The target is a DUF4911 domain-containing protein from Thermanaerosceptrum fracticalcis, possibly one domain of a longer chain. Its binding site spreads across several β-strands, a helix and neighboring loops, and mixes nonpolar side chains with polar and charged ones.

Target sequence: MRLSAYHGKNTLSTIRPENREEALVKIKTKPEHINFIIKILETHSHLTIPVQLDPQEGYVGLHTPKDRLQELLIILENIPRPLEIINKINK

The binder is a helical miniprotein of 93 residues, which begins as: SISKEDADRAIEEMDREIEEARAAGAPRRLVDLISMMRNNLWLMVEYAKDPRANFRRVKAILERLIEREPSLSPEDREILRGLLRDMERIIMQ

Computed backbone of the complex, before any changes:
Amino acid sequence: MRLSAYHGKNTLSTIRPENREEALVKIKTKPEHINFIIKILETHSHLTIPVQLDPQEGYVGLHTPKDRLQELLIILENIPRPLEIINKINK
Amino acid sequence: SISKEDADRAIEEMDREIEEARAAGAPRRLVDLISMMRNNLWLMVEYAKDPRANFRRVKAILERLIEREPSLSPEDREILRGLLRDMERIIMQ
């Protein structure tokens, strides 16, 4: 850690910080449901910690390790509020 | 005001920390927590309309995860606390 402040990135190959290879899932819901959905997901913080991308439009971003993606999708299916999985952000 | 350059640099440092932790045989939970911080910082900087509101919520969750994880050494916890302070500096400045 002590060396990264000076040469952290300029001595390395090209790095693509926005393209990390974990599963990233974007969901859309109605704005009035966001707090309920966030609260449910916070009880599963071992899987994901949600980020509200655009709460006025109902967009939430979720990330999880690839090997936990199926568990996350099951949880999303069982939230008793309508939501749509828009895409998995890793393209 | 969030500096994308500072955020990108911190993300690159976290990616390197992940690689070093894996190479050193660190507990998976340490690698997972660094990855959570890395991905949360990336989402806040690249996609969130209100990164500061998000960080206030996420900070409390991450603090609890760091403090509750029994598989971490005190040194591992201090690494994670340092990364959380870096996220806060980047987002909340």

Binder helix 2 lies against target strand residues including E22, L24, V51 and H63. The following loop meets target L53 and D54, and helix 3 runs past target Q52, I49, E42 and S45. All structures and outcomes here are computed, not measured. Each design is compared with the parent sequence, meaning the best one so far, and every swap is in the binder.

The first design makes the swap N54H in helix 3. The asparagine rests against target V51 and Q52 and forms a hydrogen bond to the Q52 backbone. Predicted binding is much weaker. Histidine keeps the hydrogen bond and the V51 contact but no longer fits against Q52, and binder M44 loses touch with target V51. The ring may be too bulky for this spot.

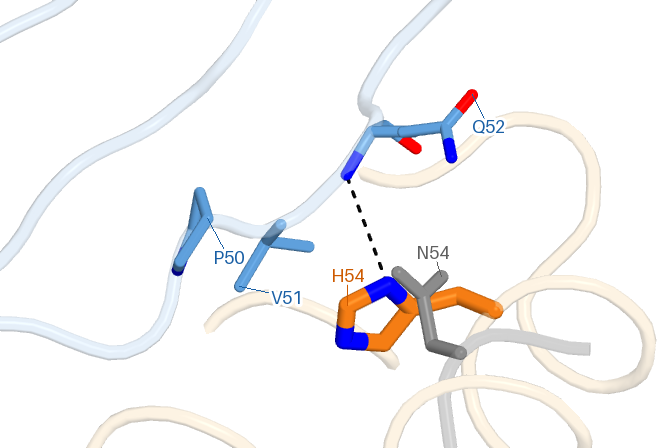
N54H beside target P50, V51 and Q52, with the old side chain in gray, the new one in orange and target residues in blue. Dashes in these pictures mark polar contacts in a single prediction; the discussion ignores those that don't recur across predictions.

Farther along helix 3, L62N replaces a leucine that sits against target I49. This swap is expected to hurt. Asparagine only grazes I49, and the binder shifts, with new contacts along helix 2 that include binder N40 against target I49. They apparently do not make up for setting a polar amide beside a nonpolar side chain.

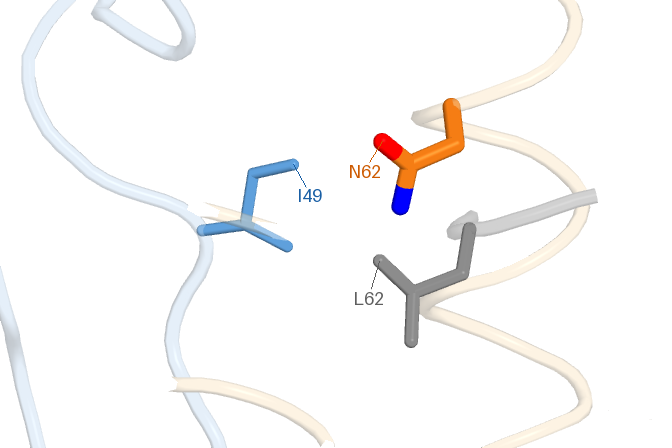
L62N shown with target I49.

R57V, in the same helix, exchanges an arginine that lightly brushes target I38, E42 and Q52 for valine. The change is predicted to be severely damaging. Valine still skims I38 and Q52 but does not reach E42, and the binder moves. Such faint contacts hardly explain so large an effect, although lost attraction to the acidic E42 and valine's low helix propensity could both contribute.

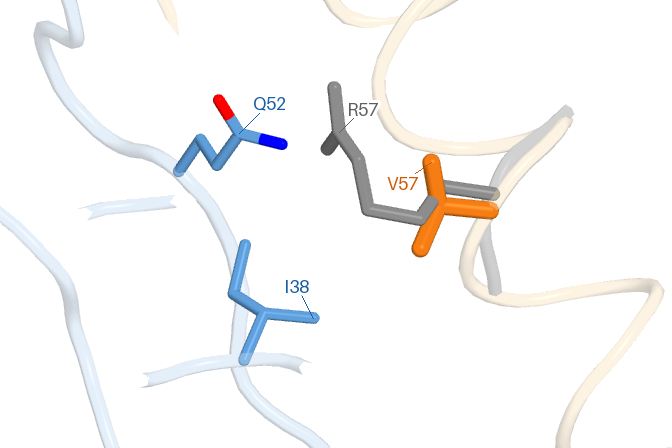
R57V near target I38 and Q52, with the old binder laid onto the new pose.

In the loop after helix 2, A48E alters an alanine that lies just within reach of target V51, Q52 and L53. Predicted binding is far weaker, and the binder can no longer be placed reliably on the target. A plausible reason is that glutamate brings both bulk and charge into a close, largely nonpolar space.

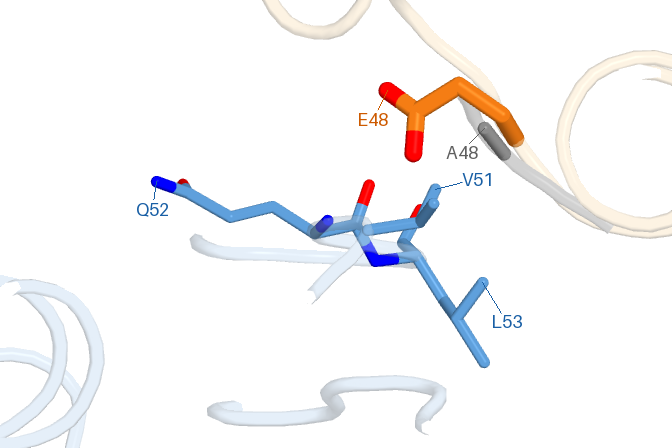
A48E laid onto the earlier design's pose, with target V51, Q52 and L53.

The swap L43Q concerns a helix 2 leucine that lies over target V51, G61 and H63. It is predicted to be damaging. Glutamine touches the same residues, while the binder shifts and picks up contacts with target L3 and Y6. Since the side chain keeps its neighbors, the likely cost is chemical: an amide gives up favorable interactions with water when it is buried.

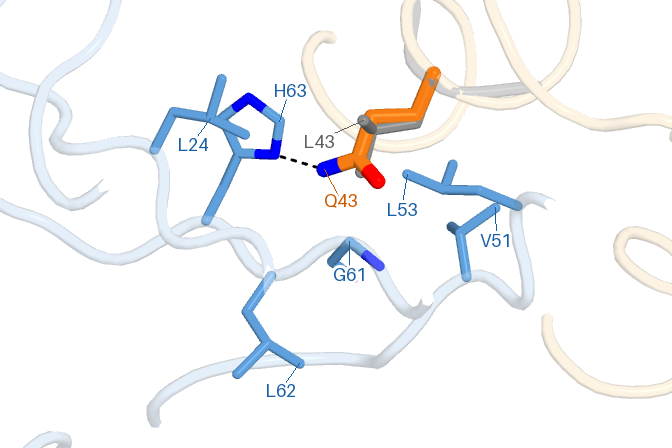
L43Q among target residues including V51, G61 and H63, with the old binder laid onto the new pose.

S71A removes the hydroxyl from a loop serine that has no lasting contact with the target. The swap is predicted to be tolerated, with essentially no change. Alanine also stays clear of the target. The pose adjusts, so that binder W42 meets target I15 and binder M44 leaves target V51, but with no net gain the parent sequence keeps its serine.

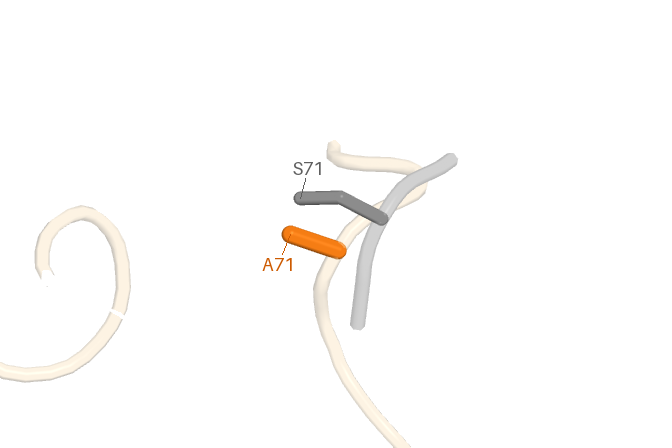
S71A, with no target residue near enough to be drawn.

N54Y puts tyrosine in place of the asparagine that touches target V51 and Q52 and bonds to the Q52 backbone. This is expected to hurt badly, and no dependable binding pose emerges. Taken with the histidine result, it suggests that the position has room for a small amide but accommodates rings poorly.

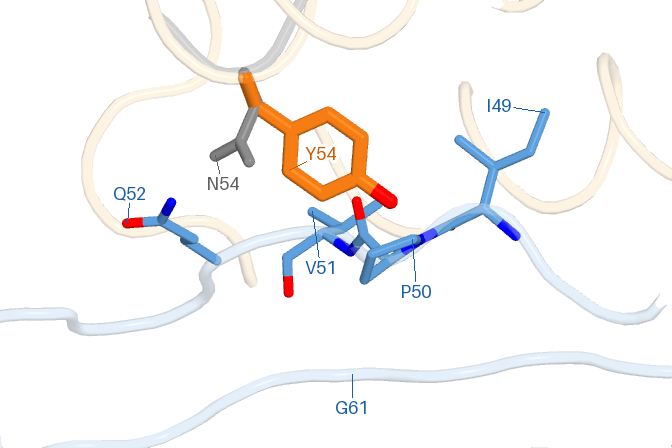
N54Y laid onto the earlier design's pose, near target I49, P50, V51, Q52 and G61.

At the end of helix 2, Y47L replaces a tyrosine that leans on target L53. Predicted binding is stronger, and this design becomes the parent sequence. Leucine makes only light contact with L53, and the binder settles into a different pose. The contacts do not explain the gain, though a smaller side chain may let the rest of the interface seat better.

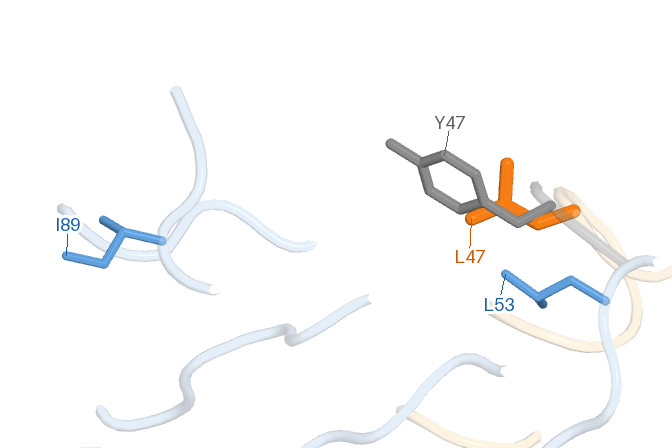
L47 and the original tyrosine of the Y47L swap, with target L53 and I89.

With L47 in place, M44I changes a helix 2 methionine that touches target V51. The swap is predicted to be damaging. Isoleucine still meets V51, and binder W42 gains contact with target L24, so no lost contact accounts for the result. A rigid, β-branched side chain may suit this helical position less well than flexible methionine.

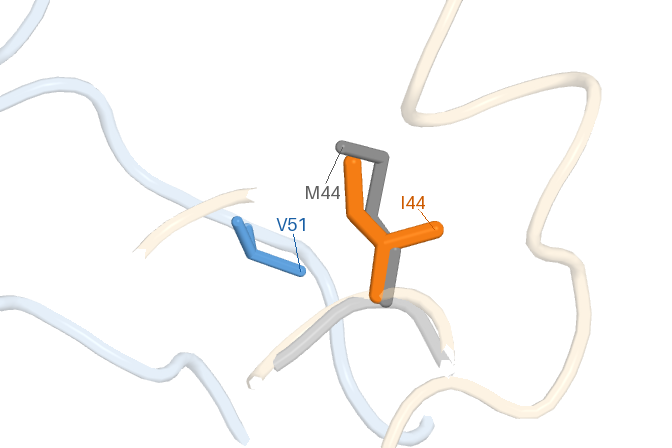
M44I beside target V51, with the old binder laid onto the new pose.

W42F exchanges one aromatic residue for another in helix 2. The tryptophan touches target L24 and the P17 backbone in the starting design, but has no consistent partner in the parent sequence. This swap is expected to help, and it joins Y47L in the parent sequence. Phenylalanine rests on target L24, and contacts form between binder S35 and target E22, binder N39 and target L24, and binder L43 and target G61. The smaller ring probably lets the helix lie closer to the strands.

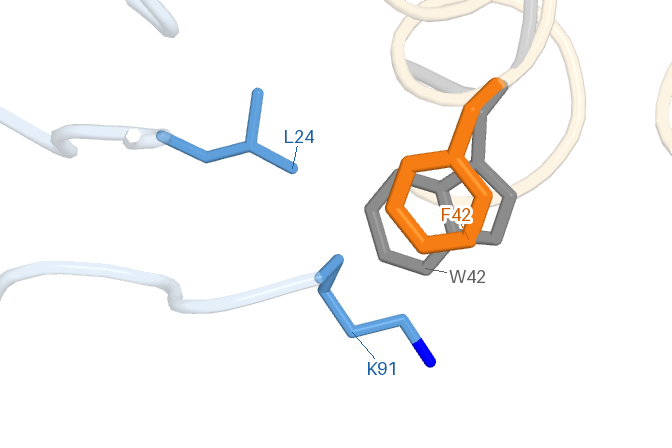
W42F near target L24 and K91, with the old binder laid onto the new pose.

One helical turn away, N39A trims an asparagine that hydrogen-bonds to target E22 and nestles against target L24 and H63. Predicted binding falls sharply, and the binder's placement becomes uncertain. A methyl group can neither make that hydrogen bond nor fill the same space, so the asparagine likely helps to locate helix 2.

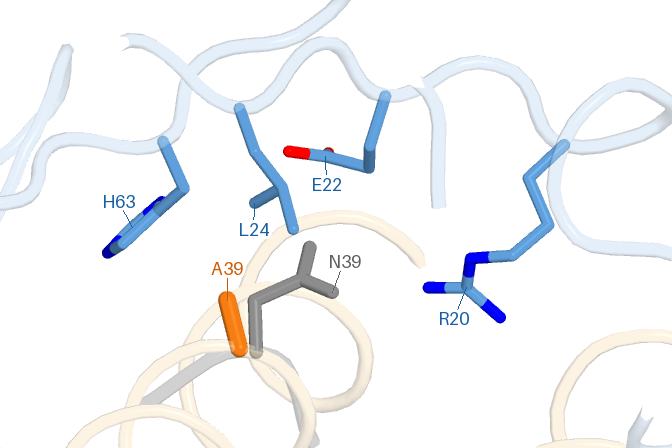
N39A laid onto the earlier design's pose, with target R20, E22, L24 and H63.

L41F enlarges a helix 2 leucine that does not regularly touch the target. Predicted binding is about the same, and the swap is not carried forward. Phenylalanine finds no partner either. Changes elsewhere seem to cancel: binder N40 gains a hydrogen bond to the target I49 backbone, for example, while binder L47 parts from target L53.

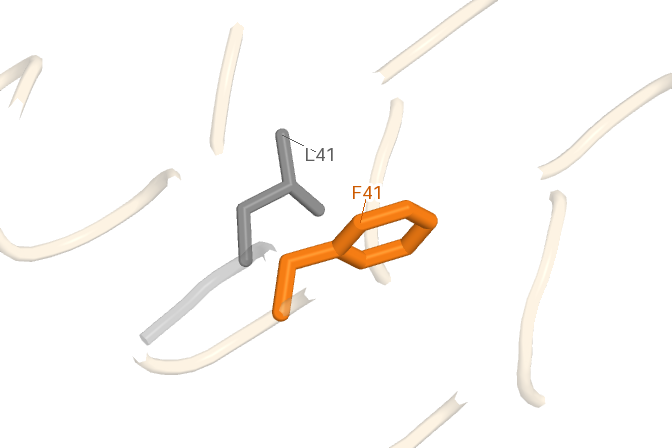
L41F, with no target residue close enough to appear.

The swap S35E places glutamate where a helix 2 serine sits against target E22. Binding is predicted to be weaker. The snug contact gives way to a close approach of negative charges, which probably repel. Binder D32 is no longer near target E22, but any relief from that appears insufficient.

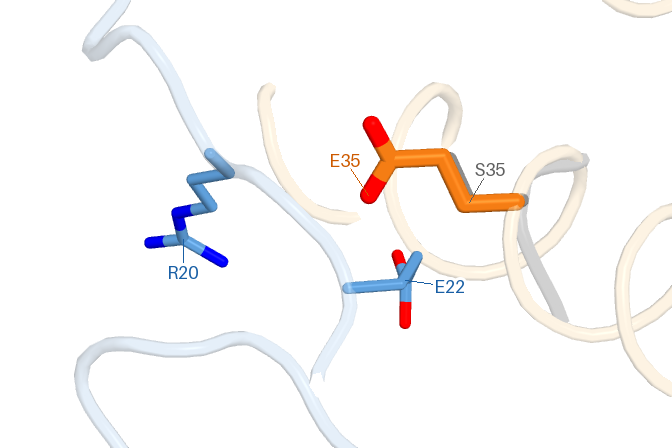
S35E beside target R20 and E22, with the old binder laid onto the new pose.

Next door, M36L replaces a methionine that reaches target H46, I49 and H63. The swap is predicted to be highly damaging. Leucine touches target H46 and T48 but loses I49 and H63. The binder shifts, gaining some contacts while its S35 leaves target E22 and its N39 leaves target L24. Both side chains are nonpolar, so methionine's length and unbranched shape are the likely requirement.

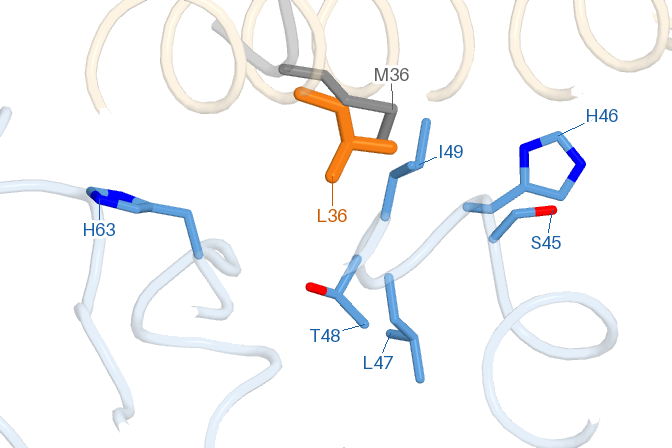
M36L among target residues including H46, T48, I49 and H63.

K49V changes a loop lysine that lies against target D54, forms a salt bridge with it, and shares a backbone-to-backbone hydrogen bond with target L53. The predicted effect is neutral, so the parent sequence stands. Although the pose moves, valine preserves the backbone bond and the contact with D54. The salt bridge seems to add little, as is common for charge pairs exposed to water.

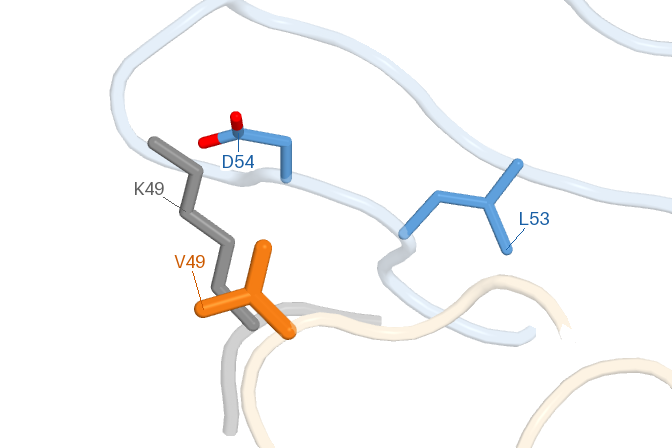
K49V with target L53 and D54.

L43T substitutes threonine for the leucine that now covers target V51 and G61. This is expected to hurt considerably. Threonine keeps V51 and forms a hydrogen bond to target H63, but loses G61, and binder M36, N39 and R57 each give up some packing as the pose shifts. As with glutamine, a polar side chain appears to be a poor substitute for leucine on this patch.

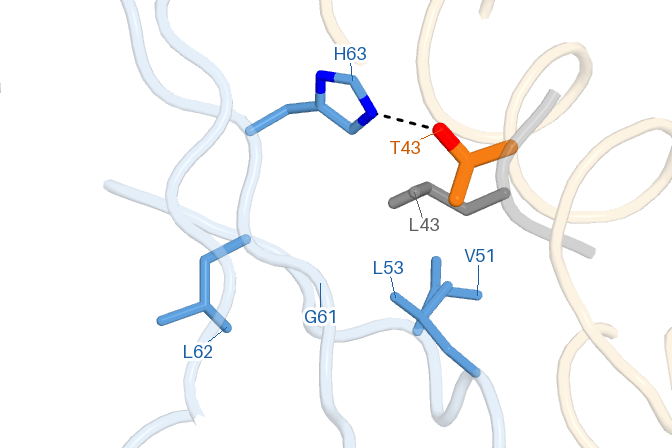
L43T with target V51, L53, G61, L62 and H63.

R57V is now made in the parent sequence carrying L47 and F42. Here the arginine lies along target I38 and E42, forms a salt bridge with E42 and hydrogen-bonds to the target P50 backbone. Predicted binding is much weaker. Valine retains only a glancing contact with E42, and the binder is displaced. The loss in both backgrounds suggests that arginine's reach and charge matter.

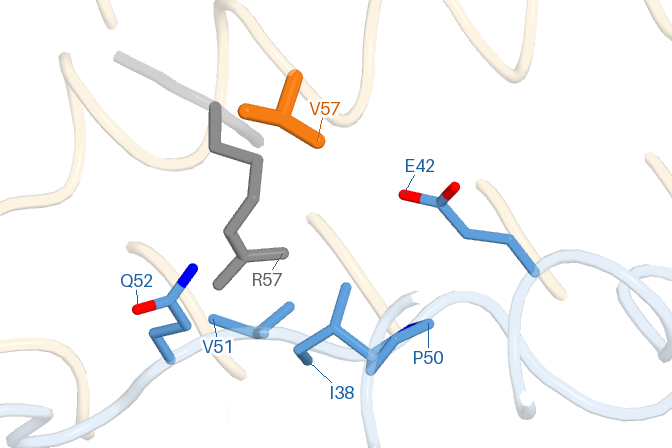
R57V with target I38, E42, P50, V51 and Q52.

In helix 4, D76T replaces an aspartate that has no persistent target partner. The swap is predicted to be tolerated but brings no gain, and it is not kept. Threonine likewise makes no stable contact. Binder L65 comes away from target S45, apparently at little cost.

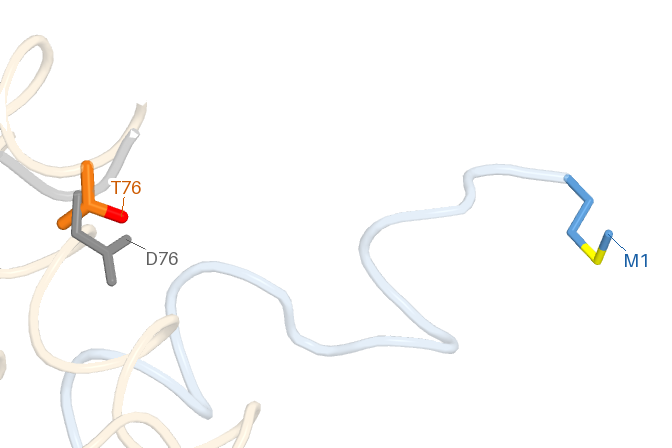
D76T shown with target M1.

F42L puts leucine in place of the helix 2 phenylalanine that rests on target L24. Predicted binding weakens, so phenylalanine stays. Leucine scarcely reaches L24. Of the residues tried here, phenylalanine seems to offer enough reach to cover that side chain without the bulk of tryptophan.

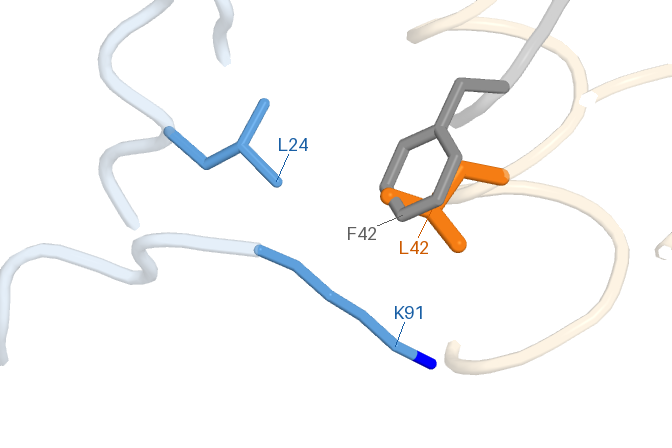
F42L beside target L24 and K91.

The best design overall carries Y47L and W42F. Its predicted binding is far stronger than that of the starting design, and its interface is modelled with confidence.

Final sequence: SISKEDADRAIEEMDREIEEARAAGAPRRLVDLISMMRNNLFLMVELAKDPRANFRRVKAILERLIEREPSLSPEDREILRGLLRDMERIIMQ

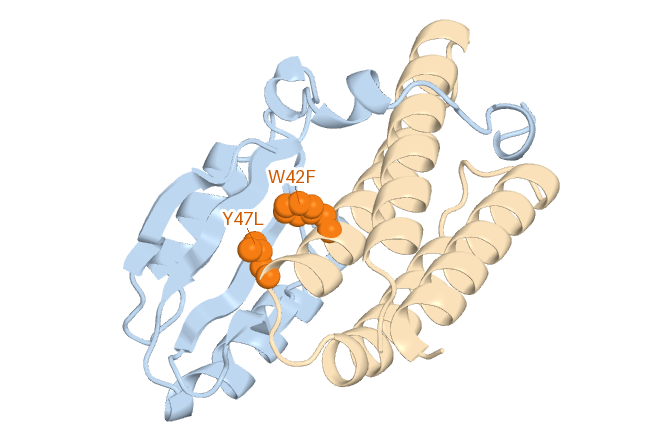
The whole final complex, with the target in pale blue, the binder in pale orange and the side chains that differ from the start as orange spheres.

Against this target, the predictions favor a binder whose helix 2 lays well-fitted nonpolar side chains across the site. These are methionine at 36 for target H46, I49 and H63, phenylalanine at 42 for target L24, leucine at 43 for target V51 and G61, methionine at 44 for target V51, and leucine in preference to tyrosine at 47 for target L53. In helix 3, leucine at 62 joins the untested binder residues V58 and I61 in covering target I49.

Around this nonpolar surface, the predictions favor specific polar side chains: asparagine at binder position 39 for target E22, asparagine at 54 for the target Q52 backbone, and arginine at 57 for target E42 and the P50 backbone. Small, uncharged residues suit binder positions 35 and 48. Position 49 accepts valine with its backbone hydrogen bond intact, and positions 41, 71 and 76, which lack lasting contacts, are indifferent to the swaps tried.

The changes predicted to be worth avoiding are negative charge at binder position 35 or 48, polar residues at 43 or 62, rings at 54, and shortening at 39 or 57. Even exchanges among nonpolar residues are expected to hurt when the shape changes unfavorably, as with leucine at 36 or 42 and isoleucine at 44.